# Nanobody design against a bacterial UspA domain-containing protein

Target sequence: MTMKVLCPTDGTPHSMQAVVAAAELATKYGAALTICVVNVAHGGGRGPLIHHWSDAEAQKLLDDAVAVAGQNGQSDVHTAIVIDREAASGIVGYAETHQIDHIVMGTGDKRGLSRLVLGSVAADVAARAHCSVTIAR

Starting nanobody, numbered sequentially rather than by an antibody scheme: QVQLVESGGGLVQPGGSLRLSCVDSRSLISGFATNWYRQAPGKERELVAALFRSGSTDYADSVKGRFTISRDNAKNTVYLQMRDLKPEDTAVYYCNLGIIDQFEGIPWGQGTQVTVSS

Backbone model:
């Protein structure tokens, strides 16, 4: 039974710190690592549905994270782009349908603010996920 | 891997109705957005309708008020109810899930043809 780790990324430095932590954890436990991007869908008024990133931009975010994971011992990672209205919903939906055992996330907010610990996406995932969640700093 | 099979297309007169079905053999529809696209001859594939995990929906302007997307998680099926069909709706209709896996790409089925004869 192979442990499954999910690491969402949005291309920020905080999310790349999470990729490093996820790669280290996967190596230590012999776990399968998946890196995902949630491409948030906007719109639905009078205009067309618009994704936050183009397909190429979302793929670039994944490619960058895969490179970071490779630099940290994980050369054969799975990737996914998930479409959802909200990032936390997409992360939780992927985790539920793919039986993810552990989610590793960045803080989401690192501008020197005294919020101290969690951005809103990380907090929402921690509250809603049915598996362990690690916040990497 | 996602296996999606579209059905329910056919030949219909203007003003008519059809209901398309999209069956997901891997039972993934509850975890992702589900979408219908269409592609008319000589045109690019376009998004027609989306249904998100929250239950919210979105539609192309050209079909708003005429098309309704829905799903039945127990049957692993997504539907597109099309009413008041017009010749401009003639296309091959495809469904997919809002997930792109790097090993498989976008999982497109063979589609189902809808023809609205004027």

All structures here are computed models, and all binding outcomes are predictions drawn from them, not measurements.

## Aromatic contacts and the CDR3 strand

Round 1 applies F52Y/Q102P to the starting nanobody, and the pair is expected to strengthen the complex. In CDR2, Y52 rests against target A41, D84 and R85 just as phenylalanine does, adding a hydroxyl that may suit this partly charged patch. In CDR3, Q102 gives up a hydrogen bond to target T79, and the more rigid proline only grazes T79 and L62. Either replacement could account for the gain. Both carry forward into the baseline, the best design so far, on which each new round builds.

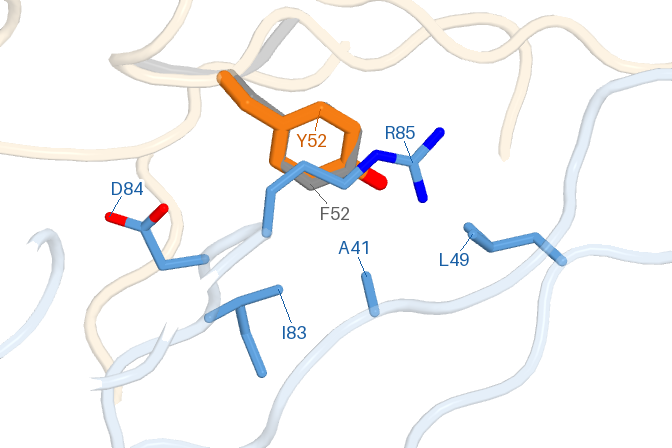
F52Y beside target A41, D84 and R85, with the old side chain in gray, the new one in orange and target residues in blue. Throughout, dashed lines are the polar contacts of just the one model drawn; the text counts only contacts that most of the models share.

Round 2 tries F32I in CDR1, which likely loses to the baseline on binding by a wide margin. F32 spans V82 on a target strand and Y94, T97 and H98 on a target helix. Isoleucine keeps only T97, and binder R53 also loses its hydrogen bonds to target S89. A broad, flat ring seems to fill the space between strand and helix in a way the smaller branched chain cannot, so F32 stays.

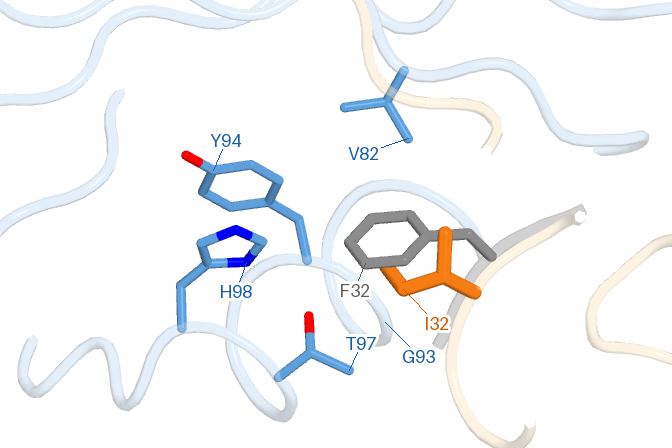
F32I among target V82, G93, Y94, T97 and H98.

In round 3, with D101E in CDR3, predicted recognition of the target is poorer. Both acids make only glancing contact with target T79, so the local contacts do not explain the drop. Elsewhere, binder R53 loses its hydrogen bond to the backbone of target S89, which may reflect a small shift in how the nanobody sits. The baseline keeps D101.

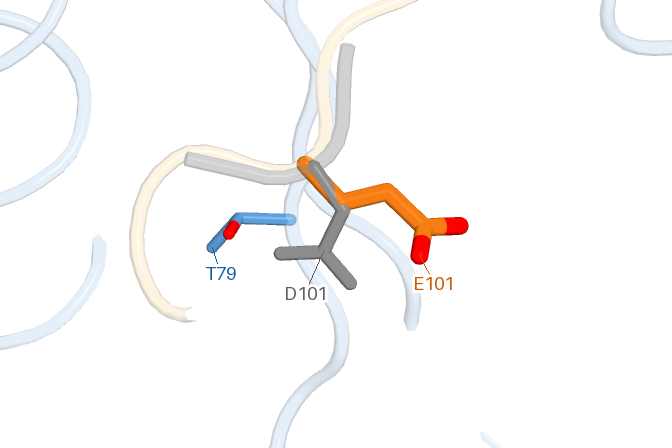
D101E next to target T79.

Round 4 makes the CDR3 replacement I99V, which does essentially nothing to predicted binding. Valine is one carbon smaller but still lies against target Y94, and binder D101 picks up a hydrogen bond to target T79. The smaller aliphatic chain appears sufficient to hold the tyrosine contact, but it offers no advantage and is not adopted.

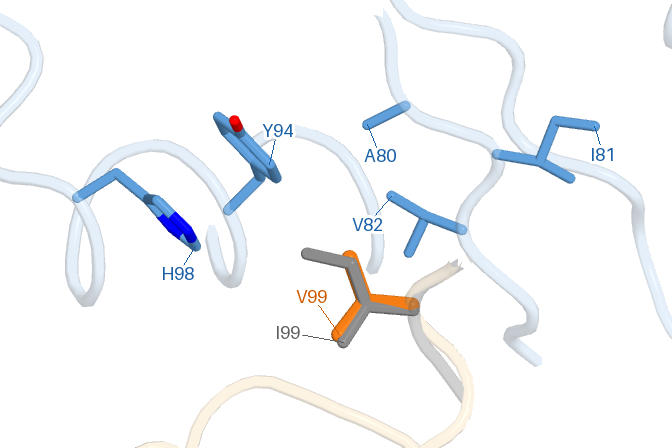
I99V with target A80, I81, V82, Y94 and H98.

Round 5 combines Y59V/I100A, which appears to disfavor modeled binding strongly. In the baseline, Y59 in CDR2 just brushes target G44, while I100 in CDR3 forms a backbone hydrogen bond with target I81. The variant cannot be placed reliably on the target. Alanine can make the same backbone bond in principle, but it favors strand geometry less than isoleucine does. Removing the Y59 ring could also unsettle CDR2, and the two effects cannot be separated. Neither replacement is kept.

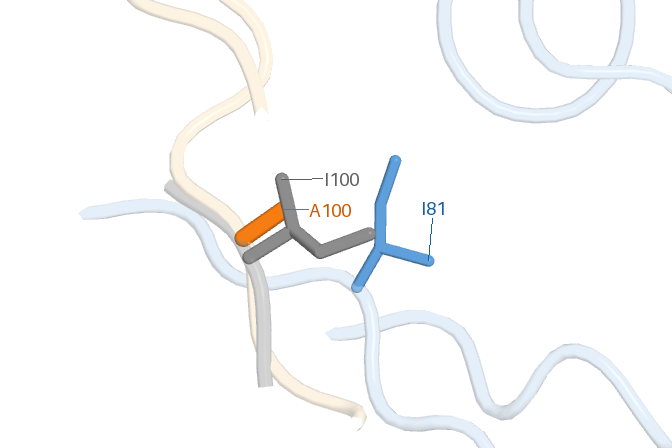
I100A beside target I81.

Round 6 introduces G98I/P102T in CDR3, and this is expected to weaken the complex greatly. G98 pairs backbone to backbone with target I83, whereas P102 lightly touches target L62 and T79. The variant yields no dependable binding geometry. A branched side chain at 98 might obstruct the close approach of the two backbones, although the loss of proline may contribute too. The baseline stands.

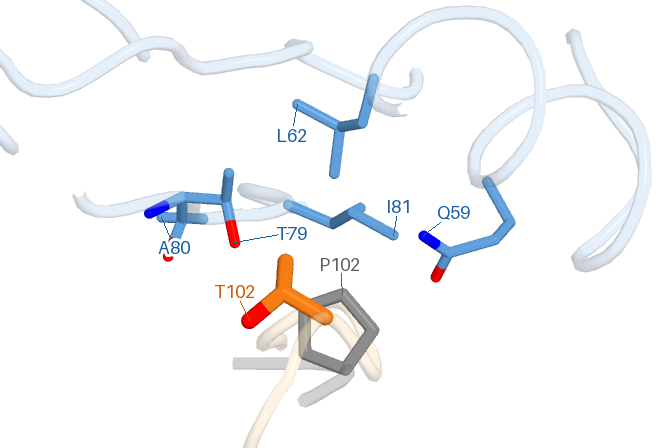
P102T, with the variant overlaid on the earlier design's pose, near target Q59, L62, T79, A80 and I81.

## CDR2 at the target's helix and loops

Round 7 tests R53N, which likely falls far behind the baseline on binding. R53 reaches from CDR2 to the target helix, where it hydrogen bonds to the side chain and backbone of S89, lies over G93 and forms a salt bridge with E96. With asparagine, short and neutral, the model finds no convincing placement. Arginine's reach and charge apparently outweigh any repulsion from nearby target R128, and R53 is retained.

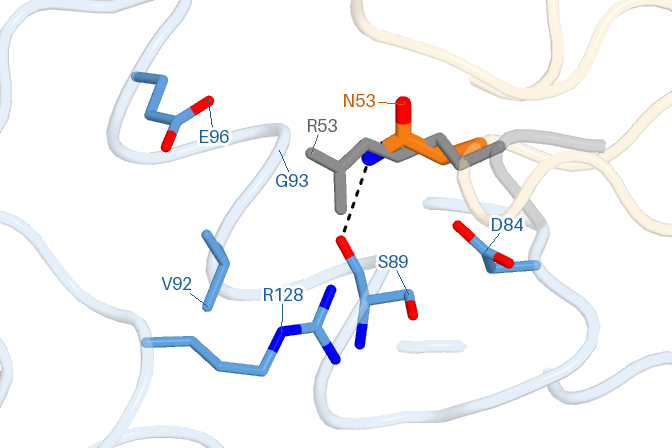
R53N with target S89, G93, E96 and R128.

In round 8, the D58Y variant is predicted to recognize the target better. In the baseline, this CDR2 aspartate forms a salt bridge with target R85. Tyrosine instead settles against target G44 and L49, while binder F32 loses its contact with target T97. A loop glycine and a leucine offer a ring a good surface to cover, which may be worth more than an ion pair that competes with water. D58Y joins the baseline.

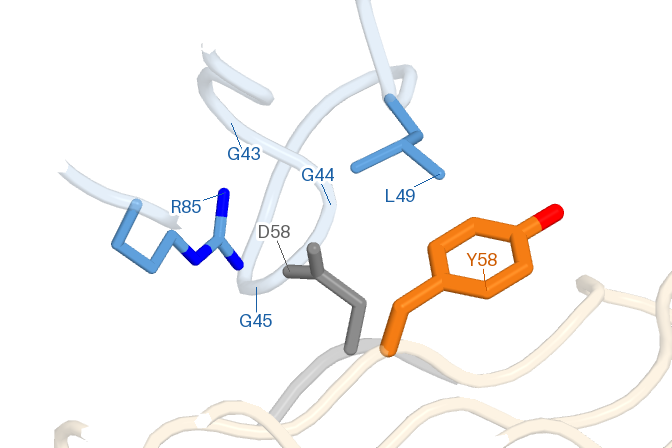
D58Y near target G43, G44, G45, L49 and R85.

## The strand pairing and its surroundings

Round 9 makes the single replacement G98L, which sharply reduces predicted binding. The backbone hydrogen bond to target I83 survives, and leucine even adds side-chain contact with that residue, so the contacts alone do not account for the loss. Glycine may permit a backbone shape or a tight fit in CDR3 that a bulky residue strains, which would also agree with round 6. G98 stays.

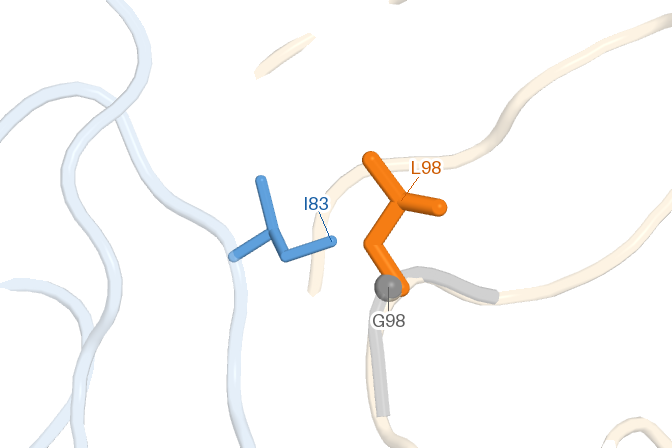
G98L beside target I83.

Round 10 pairs G31T/P102A, which appears to disfavor binding in the model. In CDR1, threonine turns faint contacts with target G93 and T97 into closer packing. In CDR3, alanine stays against target T79 and adds a backbone hydrogen bond to it. Around them, binder F32 shifts from target H98 toward G93 and T97, and binder R53 loses its hold on target G93 and the S89 backbone. The disturbance along the helix may outweigh the local gains, though neither replacement can be singled out. Both are dropped.

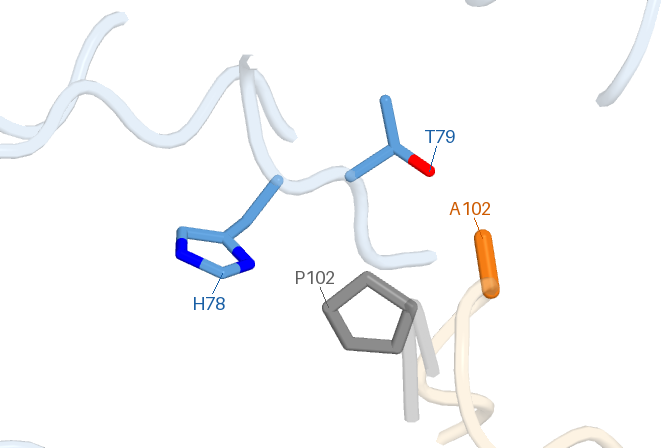
P102A with target H78 and T79.

Round 11 brings in Y52P/G98F, which is expected to weaken the complex severely. The baseline has Y52 against target A41, D84 and R85, and G98 paired with target I83, but the variant has no trustworthy pose to compare. Proline removes the ring and constrains the CDR2 backbone, while phenylalanine adds bulk where leucine alone is already costly. Either could be enough, and the baseline is unchanged.

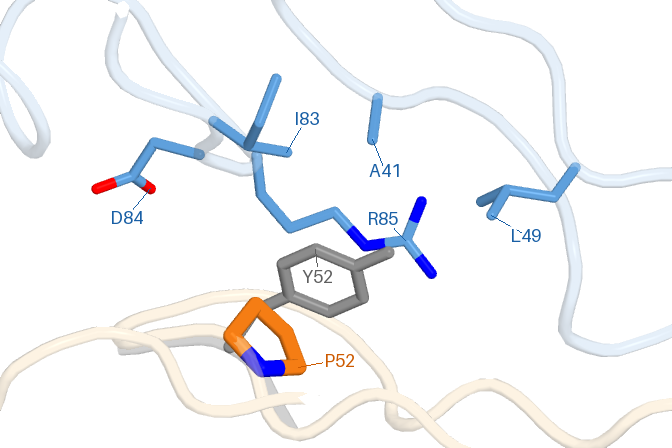
Y52P, with the variant overlaid on the earlier design's pose, near target A41, D84 and R85.

## The CDR2 side chains

Round 12 tries Y58W, which likely loses heavily to the baseline on binding. Tryptophan covers target G44 and L49 as tyrosine does, and binder P102 and F103 gain contacts with target I81 and T79, respectively. Nothing in these contacts explains the result. The site may suit the size or hydroxyl of tyrosine specifically, rather than aromatic surface in general. Y58 is kept.

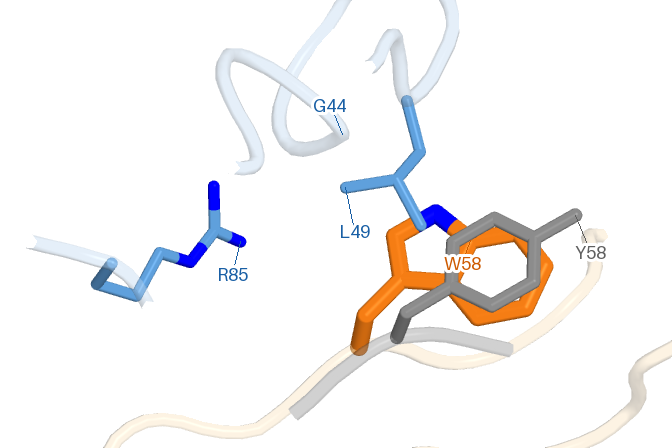
Y58W with target G44, L49 and R85.

In round 13, with Y52E/S54F, predicted recognition is much poorer. Glutamate removes the ring that lies on target A41, D84 and R85 and could put a negative charge near D84. Phenylalanine replaces a small serine that only skims target R85. No reliable complex emerges, so lost packing, repulsion and crowding all remain possible causes. Neither replacement carries forward.

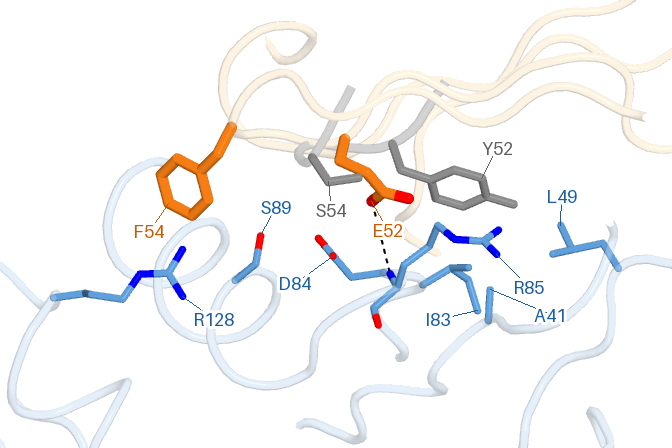
Y52E/S54F among target A41, D84, R85, S89 and R128.

Round 14 applies R53Y/I100L, and its effect on modeled binding is a large reduction. Tyrosine cannot reproduce the salt bridge from R53 to target E96. Leucine changes the branching of I100, which both packs against target I81 and pairs with its backbone. The variant's position on the target is uncertain. Round 7 makes the loss of arginine a plausible cause, but I100L is not tested alone. Both are set aside.

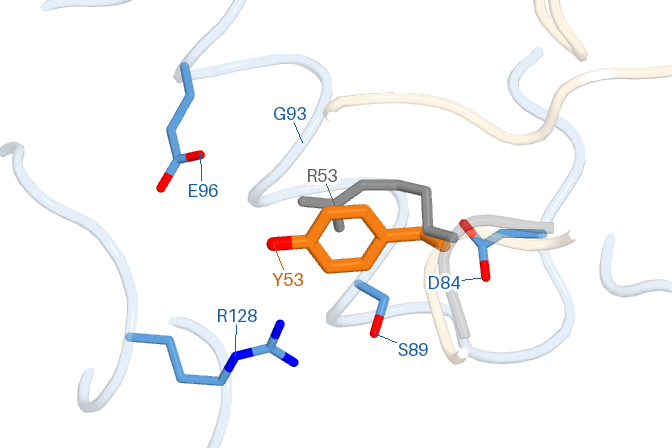
R53Y with target D84, S89, G93, E96 and R128.

## Contacts along the target helix

Round 15 takes I99L on its own, and it appears to favor binding in the model. I99 touches target A80 and Y94. Leucine keeps only Y94, but its binder neighbor I100 gains contact with target I83. Isoleucine and valine both branch next to the backbone and perform alike in round 4, so moving the branch outward may let CDR3 settle better along the target strand. I99L enters the baseline.

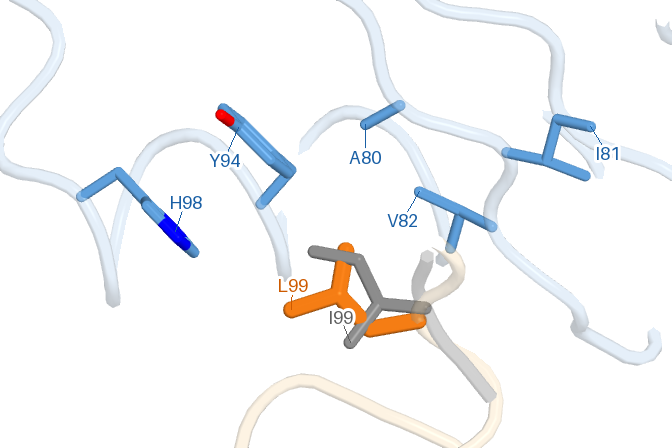
I99L among target A80, I81, V82, Y94 and H98.

Round 16 tests R53S, which is expected to weaken the complex. Serine gives up the helix contacts at target S89, G93 and E96 and hydrogen bonds to target D84 instead, while binder I100 loses its packing against target I81. The new bonds may partly compensate, which could explain why the loss is milder than with asparagine. The baseline keeps R53.

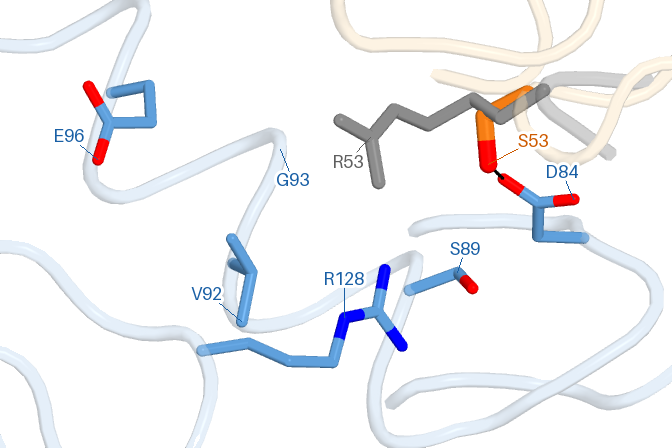
R53S with target D84, S89, G93, E96 and R128.

Round 17 makes the CDR1 replacement L28F, which likely ties with the baseline on binding. Leucine hardly reaches target T97 and H98, whereas phenylalanine rests against both, and binder F103 gains contact with target T79. The added packing may be too peripheral to matter, and the replacement is not adopted.

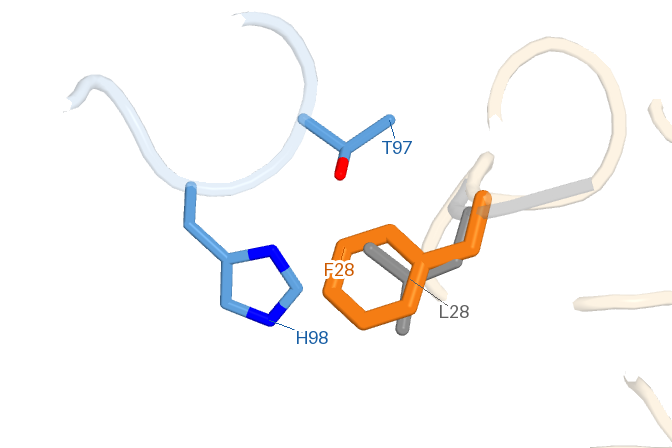
L28F beside target T97 and H98.

## The whole interface

The best design overall is the baseline from round 15, which carries F52Y/D58Y/I99L/Q102P. It is predicted to bind far better than the starting nanobody, and its interface is modeled with confidence.

Final sequence: QVQLVESGGGLVQPGGSLRLSCVDSRSLISGFATNWYRQAPGKERELVAALYRSGSTYYADSVKGRFTISRDNAKNTVYLQMRDLKPEDTAVYYCNLGLIDPFEGIPWGQGTQVTVSS

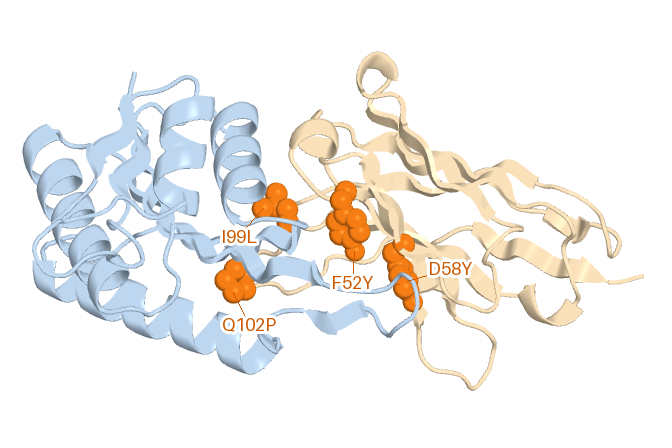
The whole final complex, with the target in pale blue, the binder in pale orange and the side chains that differ from the start as orange spheres.

The predictions favor a binder whose CDR3 runs alongside the target strand, with G98 and I100 pairing backbones with target I83 and I81. Position 98 does best as glycine, and 99 prefers leucine to isoleucine or valine against target Y94. Isoleucine at 100 and proline at 102 belong to the best design, although both positions are changed only alongside others.

At the target helix, the models favor the F32 ring, bridging target V82 and Y94, T97 and H98, and the long, positive R53, reaching target S89 and E96. Elsewhere in CDR2, they favor tyrosine at 58 over target G44 and L49. They also support keeping a ring at 52 against target A41, D84 and R85, again on the evidence of paired replacements. Framework K64 hydrogen bonds to the backbone of target G45, but its contribution is untested.

The changes the predictions argue against are bulk at binder position 98, a smaller aliphatic residue at 32, loss of arginine at 53, tryptophan at 58 and glutamate at 101. Extra contacts alone are a poor guide on this target, since several variants gain them with equal or weaker predicted binding.